The starting design is a 69-residue minibinder that lies against an Fe-S oxidoreductase from Actinomycetes, using its N-terminal loop and its first and third helices.

Target: MRSRTARTAEERALERLEDLYAELPTLSCLGLCEKSCHQHIDASALERRRLLAKGVDLDAPTPDGACPALSRTFGAGRCSVHAIRPTICRLWGVSAAMPCEHGCVPDGGRVSDAQAMRWMLTSYDIGGHADTSPDVRALLEQCLADEHASALLSRYLRGDRSITAQLRDRILQLRVGPPHPS

Starting binder: FRFKSSLYFALLHFIIEVFASEGVELSEKNKKKKKKAIEFFEKNPDGNFSQIRKDADEIAEEILKKVKK

Here is the predicted structure of the unmutated complex.
């Protein structure tokens, strides 16, 4: 029962999370991305709590490794909690690293993989990260702020290992300068 | 690589894979955690990475603190 007139910290965070979702590129999603749900889905702590309140535990093991929210109760496989899907599921299709199997692209065209990663970081800032290393987070932010490191990191995340030494060298160069240029 | 499964884990994996080879000597606690994480991946190549995320964070933090500038 809700009897409070002031918003809680969680309610304020949910509002900011919905503002983020409204900021993301618009996709003409067909709701047919079943194949992309055959993997574990990461999310902020707040997003995990939202899903758990609807009976979906993202960390629950499934027989085929699919997301626990993937359901055939509605006929063909679809997300049982699509309306509250976490940030990464709203970003699917927006960049080259996460192509929609059905060819969906944002109305304004794809964005860079680095921009998609920055939106993921924003979602973690809003919704929280359990067990997040400050040093790892700072390194990711440095990489995303630097065009060269961002491009190398995006290639690495897509499986390109030929640039591993270049990425290492660039990261070491960045650690000498300011950690967060504006 | 599956982007949805772990943005942070991909970066943690990079740190562990690349910087650990630079002669970083991990604490005994984190040596054991690294060994367990590798065994987990070999046993569960498409598995739930959240089970090892906390340990991978601790390993990566130690590596980053010990890697020379």

Helix 1 presents a hydrophobic face, with Leu11 against target Val136 and Leu140, and Phe14 and Phe19 around target Ile171. Helix 3 follows a more polar stretch, while the N-terminal loop sits by target Gln39, Ile88 and Trp92. All structures and binding effects here are computed, and none has been measured.

The first variant, S5K, outperforms the start in silico by a wide margin. In the binder's N-terminal loop, Ser5 only grazes target Gln39 and His40. Lysine extends along target Ile41, Ile88, Cys89 and Trp92 and hydrogen-bonds to Ser36, while its backbone bonds to Gln39 and Asp42. A long aliphatic stem with a polar tip seems well matched to this pocket. This variant becomes the current lead.

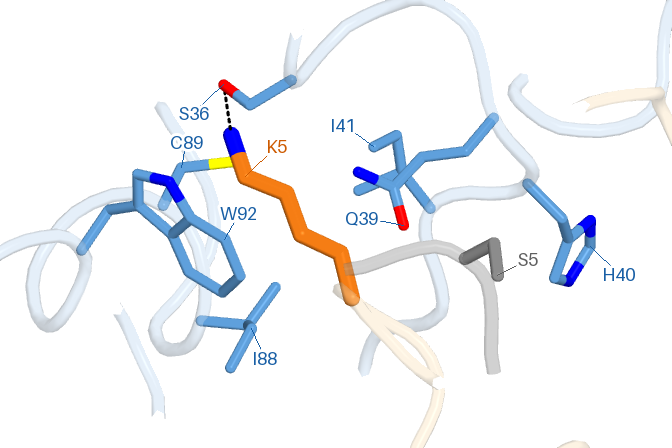
S5K is shown near target Ser36, Gln39, Ile88 and Trp92, with the old side chain gray, the new one orange and target residues blue. In every panel, a dashed line is a polar contact in that particular model; the description keeps to bonds found in a majority of the models.

Next door, S6A underperforms the current lead badly in silico. Ser6 brushes target His40 and Asp42, and alanine settles against His40. The lost hydroxyl may matter to the loop's shape, but the contacts don't explain such a drop.

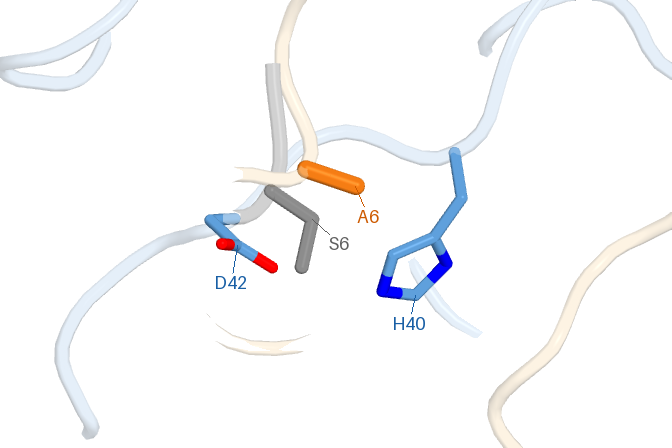
S6A is shown beside target His40 and Asp42.

With D57N, in helix 3, the design underperforms in silico. Asp57 rests on target Ser133. Asparagine keeps that contact, adds Thr132 and hydrogen-bonds to the target backbone at Asp131 and Ser133. Extra contacts evidently don't guarantee a better prediction, and the negative charge may be worth more here.

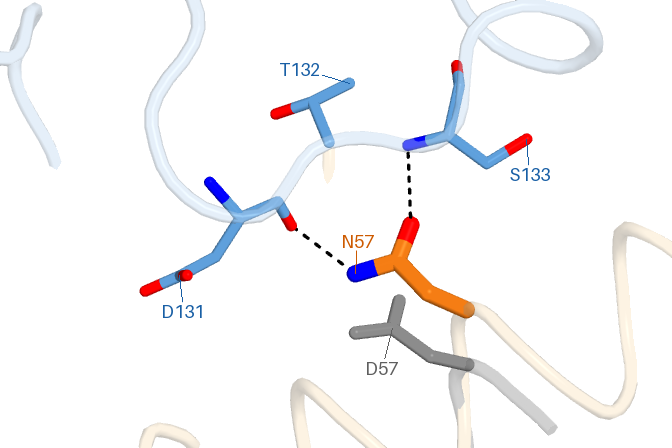
D57N appears with target Asp131, Thr132 and Ser133.

Reversing a charge one turn earlier, R53D underperforms heavily in silico. Arg53 lies near target Arg48, so an acid might look like a cure for repulsion. Aspartate, however, finds no stable partner. It is probably too short, and the nearby target Asp42 and Asp131 may disfavor another acid.

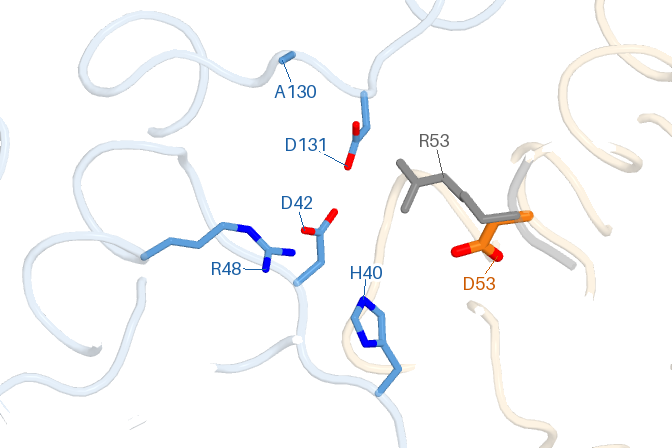
R53D is drawn among target Asp42, Arg48 and Asp131.

In helix 1, Y8N underperforms the current lead in silico. The tyrosine lies against target Val136 and Leu140, whereas asparagine hydrogen-bonds to Asp42 and Thr132. Those polar bonds apparently don't repay the lost hydrophobic packing.

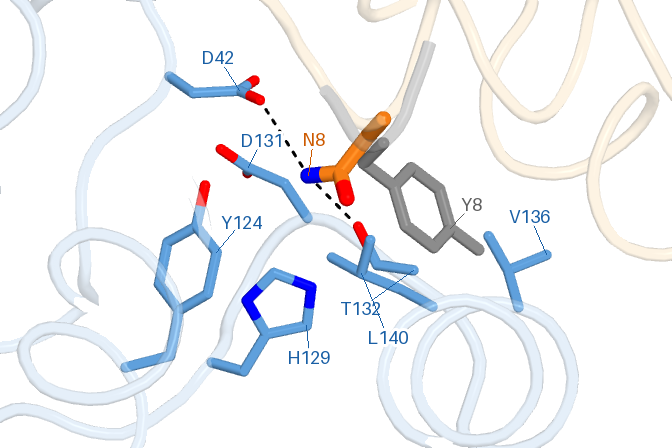
Y8N is shown with target Asp42, Thr132, Val136 and Leu140.

The helix 3 swap E61S comes out about level in silico and is not carried forward. Glu61 hydrogen-bonds to target Ser133 but also sits against the like-charged Asp135, while serine hardly reaches either. Losing a bond and relieving a repulsion may roughly cancel.

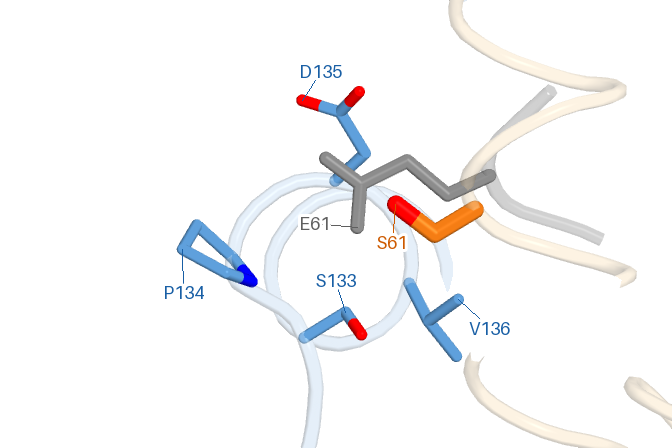
E61S appears beside target Ser133, Asp135 and Val136.

Back in the N-terminal loop, K5E sharply underperforms in silico. Glutamate keeps the backbone bonds to target Gln39 and Asp42, but loses the Ser36 bond and the packing around Ile88 and Trp92. This suggests that the value of Lys5 lies in its side chain.

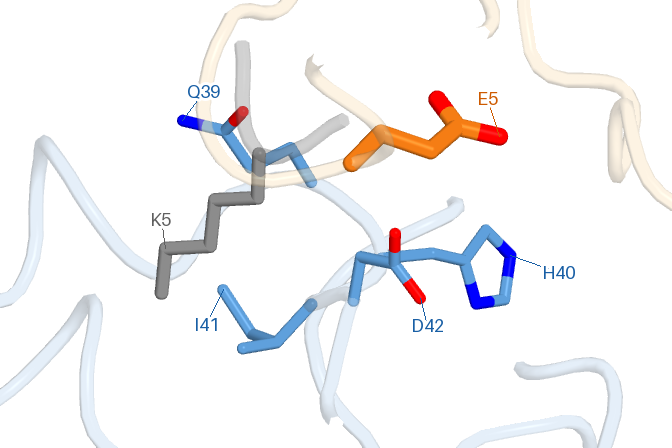
K5E is shown near target Gln39, Ile41 and Asp42, with the old binder overlaid on the new pose.

At the neighboring position, K4L underperforms in silico. Lys4 leans on target Trp92, while leucine only skims Trp92 and Gln39. Reach and flexibility may count for more here than hydrophobicity.

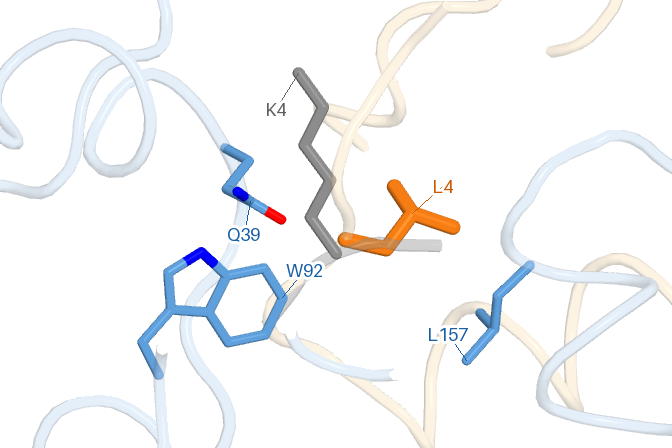
K4L is drawn with target Gln39, Trp92 and Leu157.

Near the end of helix 3, L64Y underperforms by a large margin in silico. Leu64 nestles against target Asp135, Val136 and Leu139. Tyrosine gives up that patch for contact with target Arg175, including a backbone hydrogen bond, which suggests the ring fits the original spot poorly.

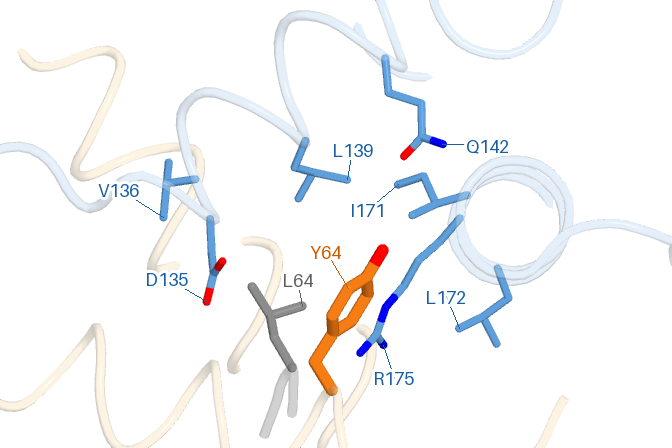
L64Y is shown among target Asp135, Val136, Leu139 and Arg175.

The L11R variant severely underperforms in silico. Leu11, in helix 1, meets target Leu139 and Leu140 in the current lead, and with arginine no reliable bound arrangement emerges. The likely cause is the cost of burying a charge among hydrophobic side chains.

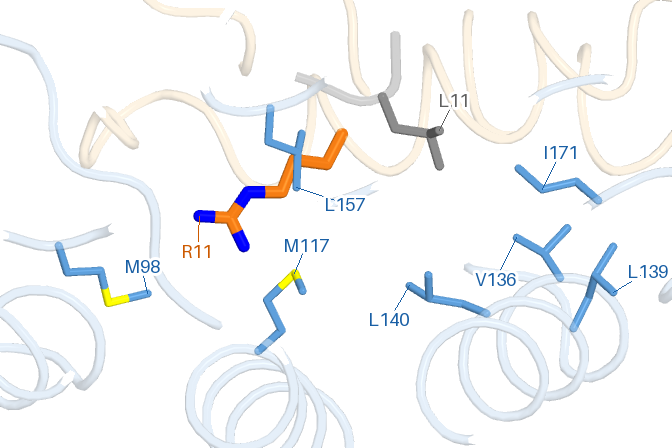
L11R appears with target Met117, Val136, Leu139 and Leu140.

L64D, which adds an acid to helix 3, also underperforms greatly in silico. The binder can't be placed with confidence, so there are no new contacts to read. Plausibly, aspartate both removes leucine's packing on target Val136 and Leu139 and repels Asp135.

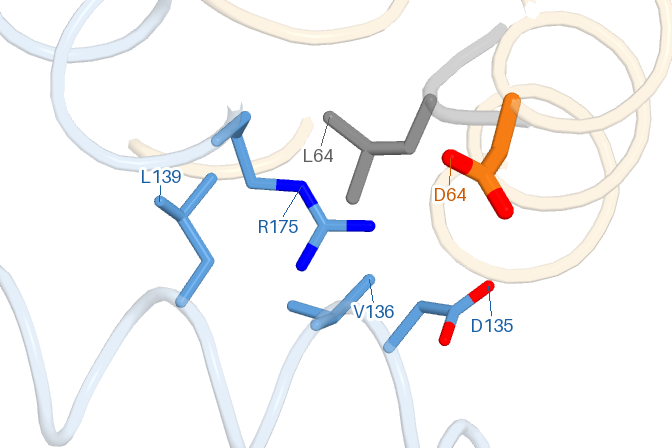
L64D is overlaid on the earlier design's pose, near target Asp135, Val136 and Leu139.

At the same position, L64F leaves the design strongly underperforming in silico. Phenylalanine still touches target Asp135 and Leu139 but loses Val136. Hydrophobicity alone seems insufficient, pointing to a need for leucine's size and branched shape.

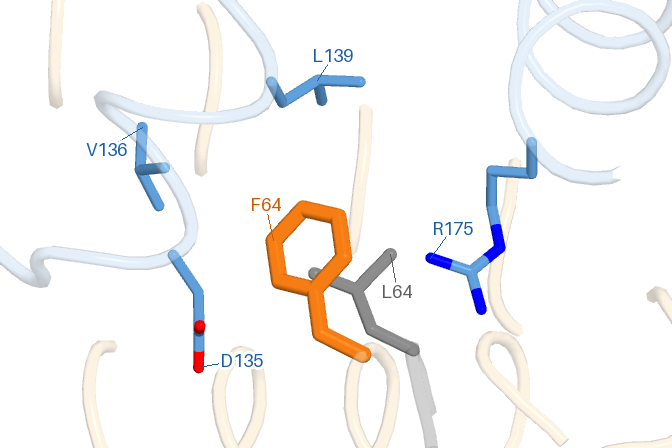
L64F is drawn beside target Asp135, Val136, Leu139 and Arg175.

One turn back along the helix, A60V underperforms by a wide margin in silico. Both alanine and valine make only glancing contact with target Val136, but binder Asp57, Glu61 and Leu64 each lose some packing on the target. The bulkier, beta-branched residue may disturb how helix 3 sits.

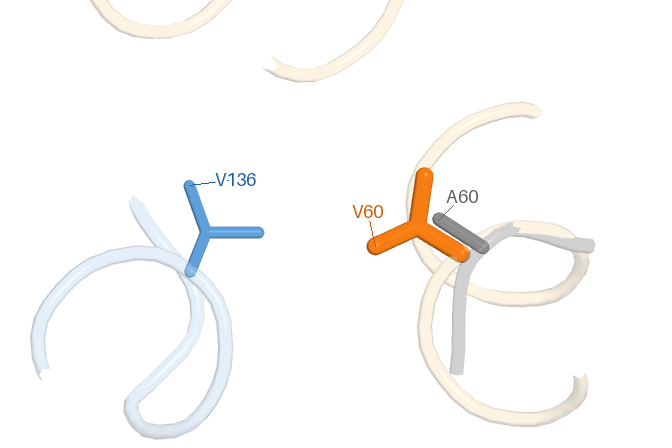
A60V is shown next to target Val136.

In helix 1, Y8L outperforms the current lead in silico. Tyrosine contacts target Val136 and Leu140, whereas leucine contacts Asp42 and Leu140. Elsewhere, binder Phe3 picks up target Pro99, and binder Phe49 replaces Phe9 against target His40. Taken with Y8N, this suggests that a smaller residue suits the site provided it stays hydrophobic. The current lead is now S5K/Y8L.

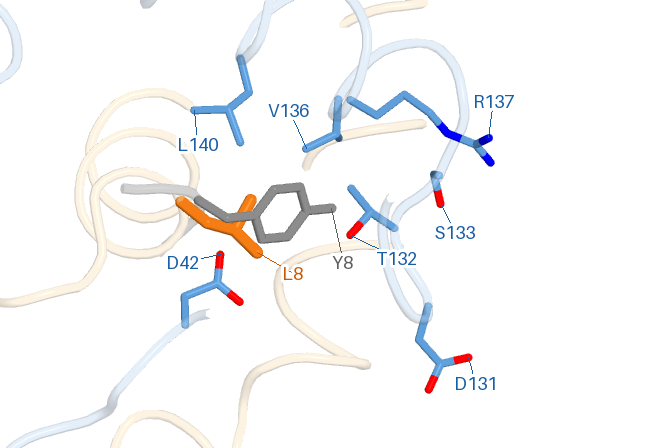
Y8L appears with target Asp42, Val136 and Leu140.

On that background, L64P underperforms drastically in silico. Leu64 here contacts target Asp135, Val136, Leu139 and Arg175, with a backbone bond to the arginine. Proline retains only a faint touch on Arg175, and the binder shifts position. Its tendency to break helices probably compounds the lost packing.

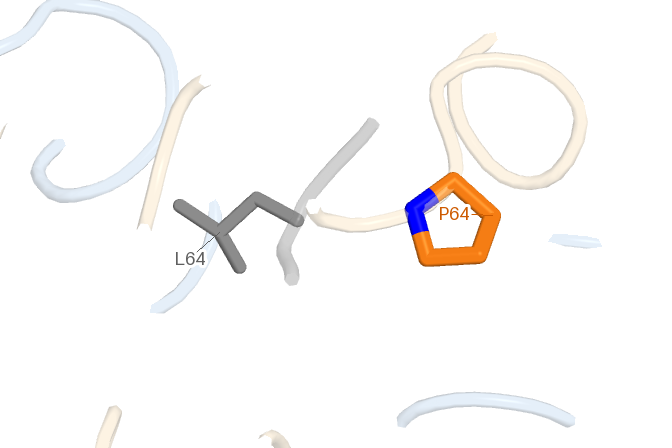
L64P is shown with the old binder overlaid on the new pose.

Also in helix 3, D57L heavily underperforms the current lead in silico. Asp57 now lies against target Thr132 and Ser133, hydrogen-bonding to the serine's side chain and backbone. Leucine can't make those bonds and rests on target Asp131 instead. Since asparagine also falls short, the site seems to prefer a carboxylate.

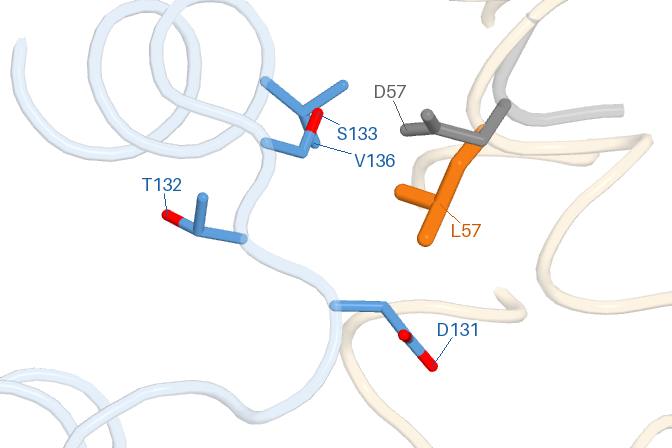
D57L is drawn with target Asp131, Thr132 and Ser133.

The best design overall is S5K/Y8L, which far outperforms the start in silico and has a confidently predicted interface.

Final binder: FRFKKSLLFALLHFIIEVFASEGVELSEKNKKKKKKAIEFFEKNPDGNFSQIRKDADEIAEEILKKVKK

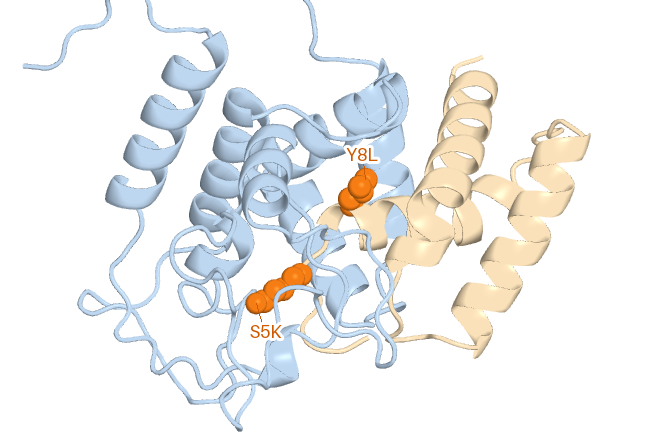
The final complex shows the target in pale blue and the binder in pale orange, with the S5K/Y8L side chains as orange spheres.

For this target, the predictions favor an anchored loop and two well-seated helices. In the binder's loop, that means Lys5 reaching past target Ile88 and Trp92 to Ser36, flanked by Lys4 and Ser6. Helix 1 does best with hydrophobic residues, with Leu8 and Leu11 meeting target Leu140. Binder Phe14 and Phe19 pack around target Arg168 and Ile171, and binder Glu22 forms a salt bridge with that arginine, though no swap tests these three.

Along helix 3, the predictions favor a long, basic Arg53, which pairs with target Asp59 in the final model, and Asp57 for bonding to target Ser133. They also favor a small Ala60 and a leucine at 64 against target Val136 and Leu139, while position 61 tolerates serine. They argue against acids at binder positions 5 and 53, polar or charged replacements at 8 and 11, removing the charge at 57, added bulk at 60, and an aromatic, acid or proline at 64.